Tuning a minibinder against a bacterial hydrolase

The surface this binder covers is a patchwork of loops and short stretches of helix, where nonpolar side chains lie among charged ones and exposed backbone offers hydrogen bonds. It belongs to a bacterial AB hydrolase-1 domain-containing protein.

Target sequence: MANYVLVHGSYQGGWIWQPTAEKLRAAGHRVYAPTLDGCGERASQIRPGITIATQGKEVAGLMFYEDLSDVILVGTSTGGLVICKAAELARDRISRLVFVDALAPQPGERVDDIVVRDPNRPQVTTELTRGPSRDDLENRLFADMEPELRAWAVDRVTMHPIEATDAPGELDGFWSQSWPATVVRCSLSSNPSEAHQRRTADKLKAEWHIMEAGHYPMLTHPDELVGLL

Starting minibinder, 85 residues: MSRGETLAEALARAEREVLARLAELDAADQSDATRRRRRDYQEGLAVIREVQGQDPDTTFRSMSWEEQQILRLMFVSEPRDPGYR

Computed backbone of the complex, before any changes:
Amino acid sequence: MANYVLVHGSYQGGWIWQPTAEKLRAAGHRVYAPTLDGCGERASQIRPGITIATQGKEVAGLMFYEDLSDVILVGTSTGGLVICKAAELARDRISRLVFVDALAPQPGERVDDIVVRDPNRPQVTTELTRGPSRDDLENRLFADMEPELRAWAVDRVTMHPIEATDAPGELDGFWSQSWPATVVRCSLSSNPSEAHQRRTADKLKAEWHIMEAGHYPMLTHPDELVGLL
Amino acid sequence: MSRGETLAEALARAEREVLARLAELDAADQSDATRRRRRDYQEGLAVIREVQGQDPDTTFRSMSWEEQQILRLMFVSEPRDPGYR
Repeated sequence: MANYVLVHGSYQGGWIWQPTAEKLRAAGHRVYAPTLDGCGERASQIRPGITIATQGKEVAGLMFYEDLSDVILVGTSTGGLVICKAAELARDRISRLVFVDALAPQPGERVDDIVVRDPNRPQVTTELTRGPSRDDLENRLFADMEPELRAWAVDRVTMHPIEATDAPGELDGFWSQSWPATVVRCSLSSNPSEAHQRRTADKLKAEWHIMEAGHYPMLTHPDELVGLL
Repeated sequence: MSRGETLAEALARAEREVLARLAELDAADQSDATRRRRRDYQEGLAVIREVQGQDPDTTFRSMSWEEQQILRLMFVSEPRDPGYR
């Protein structure tokens, strides 16, 4: 039995992990897939000041209040920033990190320093949030999903707190330490780039694995992904 | 939306909650953070009331994508905690 904490990325919530968490639990593991502040079913909590630091703090808080140890801390996409922050706050509770097609910025890097964005791509915006258009979801982000899975995922998308993506993560505490780690590269995904993820693997001396999958292997390839977690 | 709750019931509940939050923000110090939060609630309230004025057979999925996304910011939901013990 292992303890898993599965951390979602942008426009997501704990729901992104549902088929993967189900398989891990069926294998006898303890699994937490928290929804981060301002995201998913917690979207109504949106307010100024939701950042990587505050989201990382609440993931570290989850591990503390549930009294978890030997945690396998998993992050996807921008959830990579959150697990880096949570790990530096809860070092003694973590046995291993897993970056699943995820970002791990160096100190001072922003998401925009890592991912390539199309500035002309339509978005939905409010003062505090940003999210993809329905067309972008169906024809790009979730394009590799079967239609029923895609519709299921589209129904659950929420906009993401702007401050949790646009500000630098303050990750000096993470990068000043060594971490047992695995990096899972999704070869059919373009963001974050292979070069970025290879840098993460090299700096952490991580196991390096490639899945022939798009950006959402936790939904599209849960059996294969579980084998790498 | 809560299980068993209709769209009309969810909108009425959200309207009450948004109005309460707006009253709290109006009473608070008017920092930039407070003003930004208030503007989002005001936008959400406007969307709630627009949908309430539509055909009673209106469904969440029949709304524009922008309306759906803004309303998701207004519907209070319990945090997901899929822990297994």

Every structure and binding outcome here comes from computation, not experiment.

The binder's second helix lies against the target's Arg47, Pro48 and the loop from Thr126 to Leu128. Its third helix reaches the stretches from Pro132 to Leu137 and Val154 to Met159. Each design is made from, and compared with, the best so far, called the baseline.

R37M+W65H+E66G is predicted to weaken binding. In the baseline, binder Arg37 on the second helix rests on target Arg47 and Pro48. On the third, Glu66 meets target Val124, while Trp65 hydrogen-bonds to the target's Pro132 backbone and nestles against Ser133, Arg134, Leu137, Val154 and Val157. The variant cannot be placed reliably. Losing the broad tryptophan ring is a plausible cause, though the three edits are not separated.

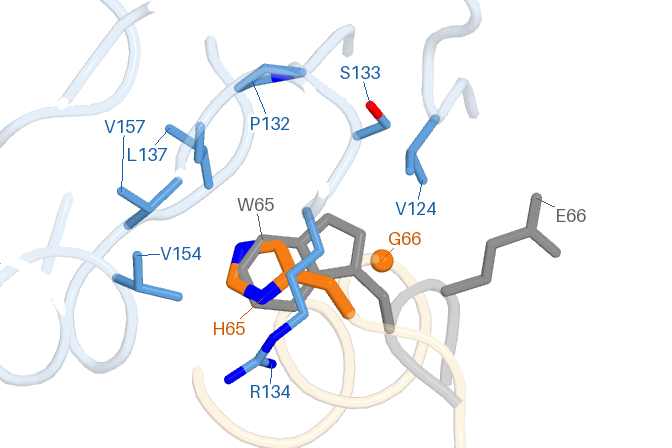
W65H+E66G overlaid on the baseline pose near target Val124, Pro132 and Leu137, with old side chains gray, new ones orange and target residues blue. Only one of the repeated predictions is pictured each time, with dashes for its possible hydrogen bonds; the discussion ignores those that don't recur across predictions.

L73S is inferior by the score. Leu73, on the binder's third helix, fits against target Ala43, Thr129 and Met159. Small, polar serine probably cannot fill that space, and the binder's position becomes uncertain.

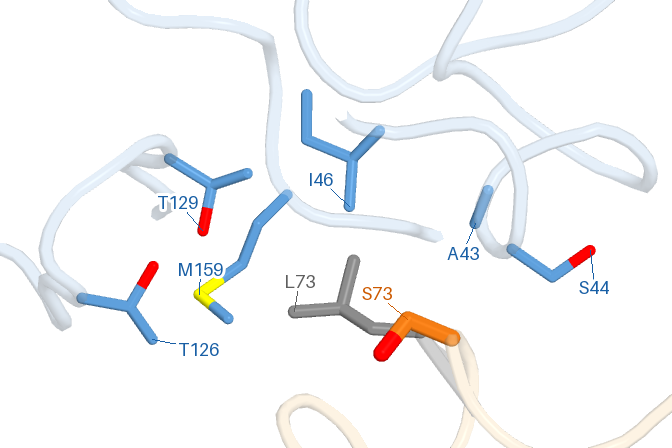
L73S beside target Ala43, Thr129 and Met159.

With R36G+R80A+R85M, predicted binding weakens. Binder Arg36 only grazes the target from the second helix, Arg80 in the tail touches target Glu41, and Arg85 has no lasting partner. No dependable pose emerges. Glycine may loosen the helix, or the tail contact may matter.

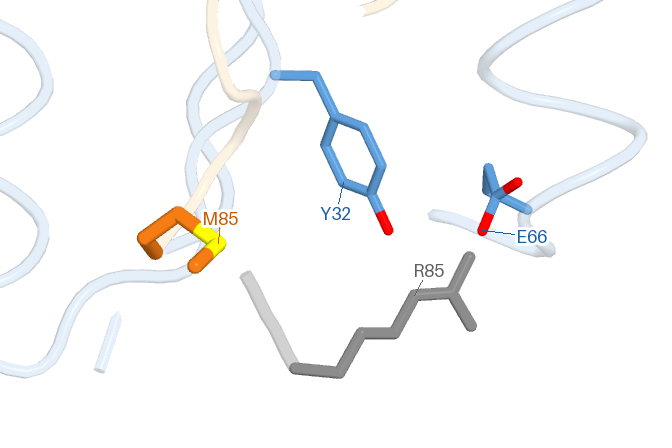
R85M overlaid on the baseline pose, with target Tyr32 and Glu66.

Q69S is predicted to weaken binding. From the third helix, binder Gln69 hydrogen-bonds to the backbone of target Val157 and Met159. Serine is probably too short to span that gap, although the model gives no trustworthy arrangement to inspect.

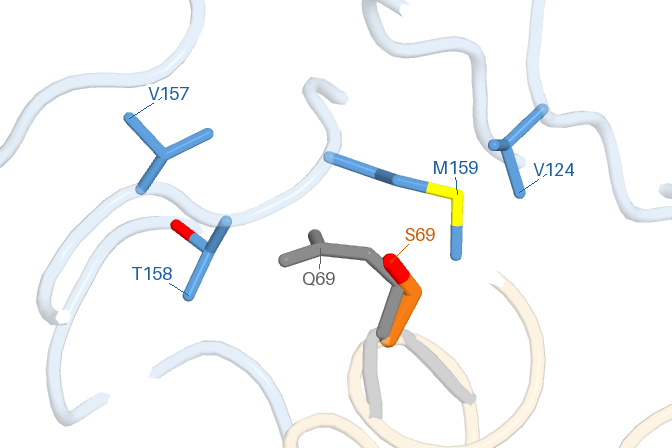
Q69S overlaid on the baseline pose near target Val157, Thr158 and Met159.

Y41D+Q69N+P79W scores as inferior. Binder Tyr41, on the second helix, skims target Ser44, and Pro79 in the tail makes no regular contact. Asparagine keeps the amide of Gln69 but is one carbon shorter, so reach may again be the problem. With two other edits and an unresolved pose, that remains an inference.

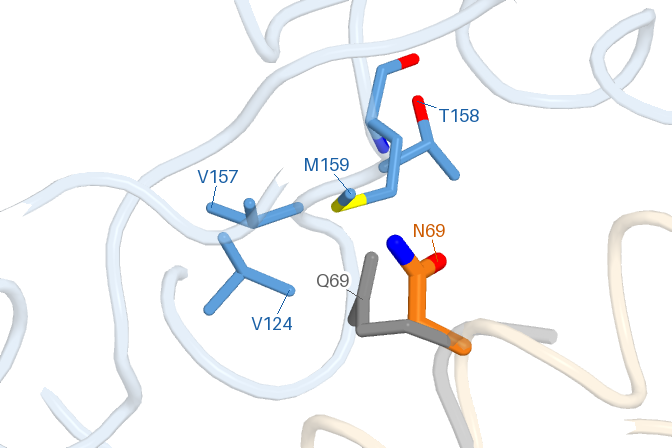
Q69N beside target Val157, Thr158 and Met159.

D40W is predicted to strengthen binding and becomes the baseline. Asp40, on the binder's second helix, hydrogen-bonds to target Thr126 and the Glu127 backbone. Tryptophan trades those bonds for packing against target Ile46, Thr126, Leu128 and Thr129, suggesting that this patch welcomes a nonpolar ring. The binder also shifts: its Arg36 gains salt bridges to target Glu127 and Glu163, while its third helix gives up some contacts.

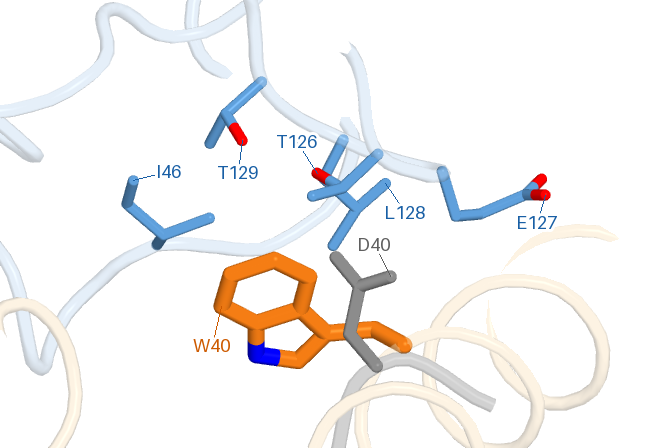
D40W among target Ile46 and Thr126 to Thr129.

W65E is far inferior by the score. It replaces the binder's large ring, lying against target Leu137 and Val154, with a negative charge, and leaves no convincing pose. This single edit shows that Trp65 matters in the model, probably because it covers nonpolar surface while donating a hydrogen bond to the target's Pro132 backbone.

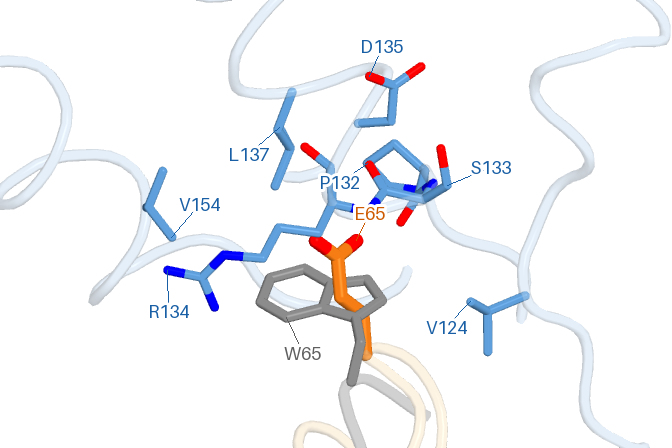
W65E overlaid on the baseline pose near target Pro132, Arg134, Leu137 and Val154.

W40F is predicted to strengthen binding greatly and is carried forward. Binder Phe40 keeps the packing with target Ile46, Thr126 and Leu128, letting go of Thr129. Binder Trp65 regains target Val157, and Gln69 gains hydrogen bonds to the backbone of target Val157 and Met159, though binder Arg72 loses contacts nearby. The smaller ring may let both helices sit more comfortably.

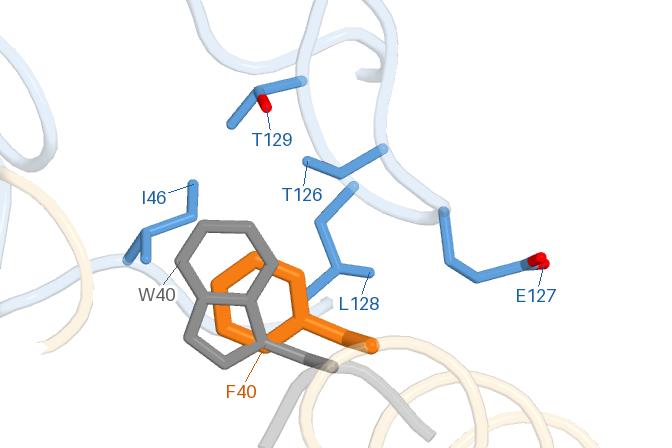
W40F beside target Ile46, Thr126 and Leu128.

R37I+E66F+I70M comes out far inferior by the score. Binder residue 37 still touches target Pro48. On the third helix, residue 70 still touches target Thr126, and Phe66 reaches both Val124 and Thr126. The pose moves, however, costing Trp65 its contact with target Val157 and Gln69 its bond to target Met159, even as Arg72 recovers backbone bonds. Added bulk may displace the helix, but no one edit can be blamed.

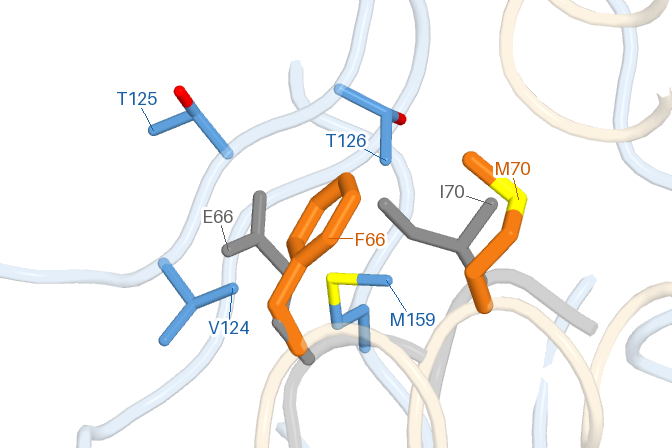
E66F+I70M near target Val124, Thr126 and Met159.

R61Y leaves predicted binding about the same, so the baseline stays. Arg61, in a binder loop, forms a salt bridge with target Asp155, which tyrosine merely brushes. The bridge seems to add little, perhaps because water competes for both charges.

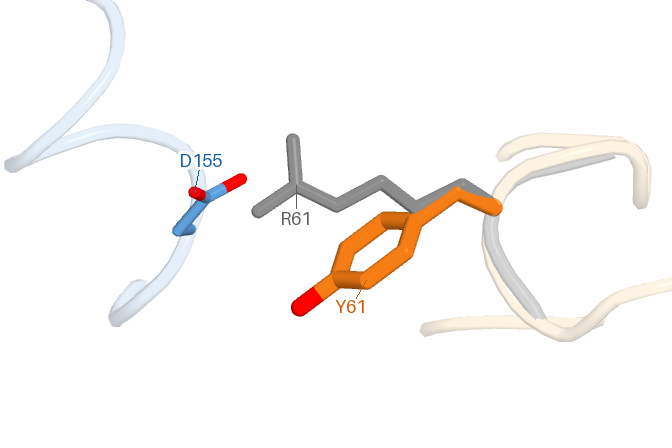
R61Y beside target Asp155.

R36A scores about level with the baseline and is not kept. Alanine still touches target Glu127 but loses the arginine's salt bridge to target Glu163. This charge pair also looks dispensable.

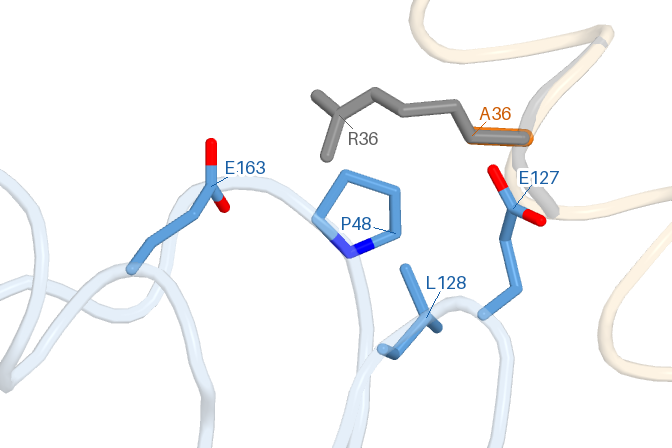
R36A near target Glu127, Leu128 and Glu163.

E43W is expected to weaken binding. Glu43, on the binder's second helix, leans on target Thr126 and hydrogen-bonds to the Glu127 backbone, despite sitting near that residue's negative charge. Tryptophan keeps the Thr126 contact and removes the repulsion, but forfeits the bond. Binder Arg36 and Ile70 also lose packing on this loop, so the ring may crowd its neighbors.

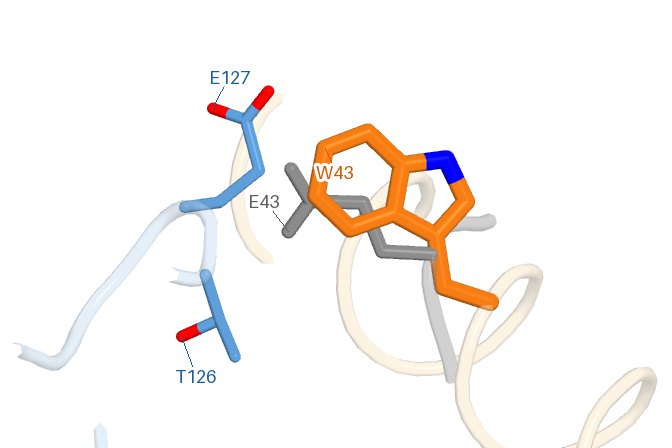
E43W beside target Thr126 and Glu127.

R37Y+F40T+F75K makes little difference to the score, and the baseline stands. Of the target residues around Phe40, threonine keeps only Leu128. Meanwhile binder Tyr37 adds target Arg47 to its Pro48 contact, and Lys75 in the tail meets target Ser44 more fully than phenylalanine does. Gains may offset a loss, but in this combination a ring at position 40 is not essential.

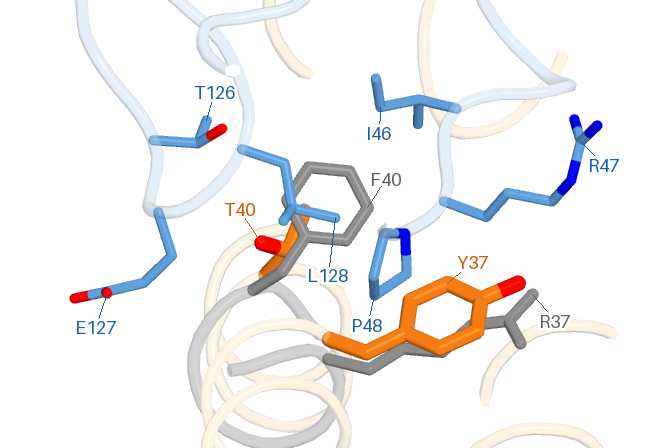
R37Y+F40T near target Ile46, Arg47, Pro48 and Leu128.

By the score, R36H is inferior. Histidine hydrogen-bonds to target Glu127 but lacks the bridge to Glu163, and binder Ala33 parts from target Pro48. Since alanine loses the same bridge without penalty, an awkward fit of the ring is the likelier explanation.

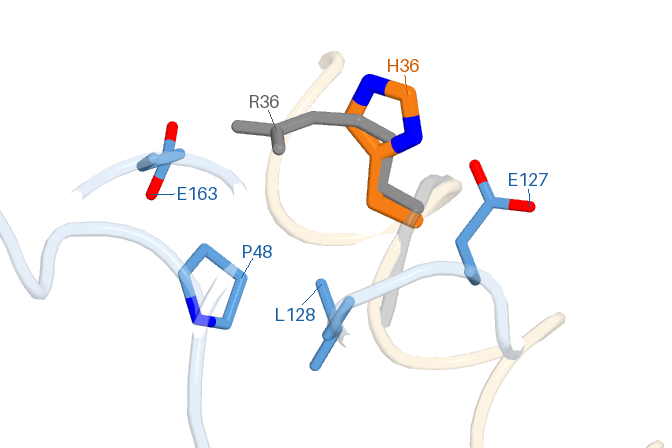
R36H near target Pro48, Glu127 and Glu163.

S2R+R37L+M63L is predicted to strengthen binding, and all three edits are kept. Binder Leu37 lies against target Arg47 and Pro48, where the baseline's arginine reaches only Pro48. Binder loop positions 2 and 63 have no consistent target contact before or after. Leucine plausibly helps by adding nonpolar packing and removing a positive charge near Arg47, but it is not tested alone.

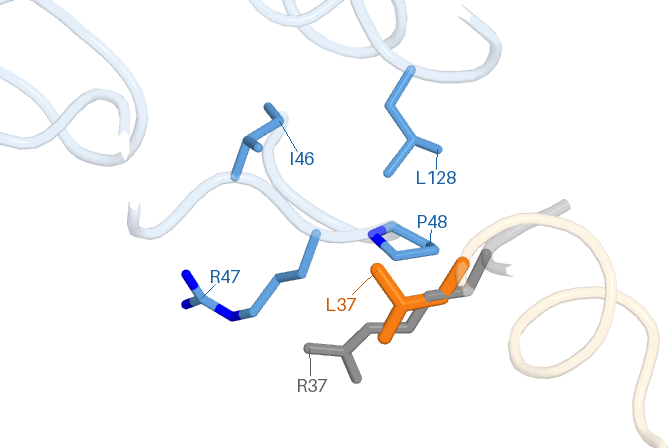
R37L beside target Ile46, Arg47, Pro48 and Leu128.

The best design overall is S2R+R37L+D40F+M63L relative to the start. It is far superior to the start by the score, and its interface is modelled with confidence.

Final sequence: MRRGETLAEALARAEREVLARLAELDAADQSDATRRLRRFYQEGLAVIREVQGQDPDTTFRSLSWEEQQILRLMFVSEPRDPGYR

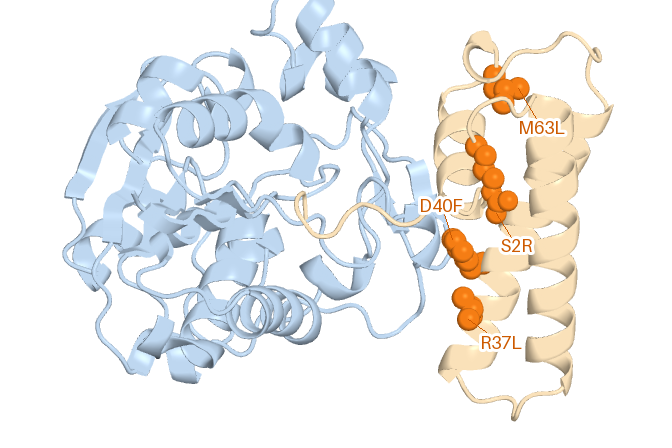
The final complex, with the target pale blue, the binder pale orange and side chains that differ from the start as orange spheres.

For this target, the predictions favor a third helix carrying a broad aromatic Trp65, a Gln69 long enough to reach the target backbone, and a nonpolar Leu73. On the second helix, they prefer phenylalanine at position 40 to tryptophan, and tryptophan to aspartate, against target Ile46, Thr126 and Leu128. They also favor keeping Glu43 with its backbone hydrogen bond and, less certainly, placing Leu37 against target Pro48.

The salt bridges from binder Arg36 and Arg61 each appear optional. The predictions argue against shortening Gln69 or Leu73 to serine, placing an acid at 65, or introducing histidine at 36 or tryptophan at 43. Extra packing deserves caution when it comes at the expense of the contacts made by Trp65 and Gln69.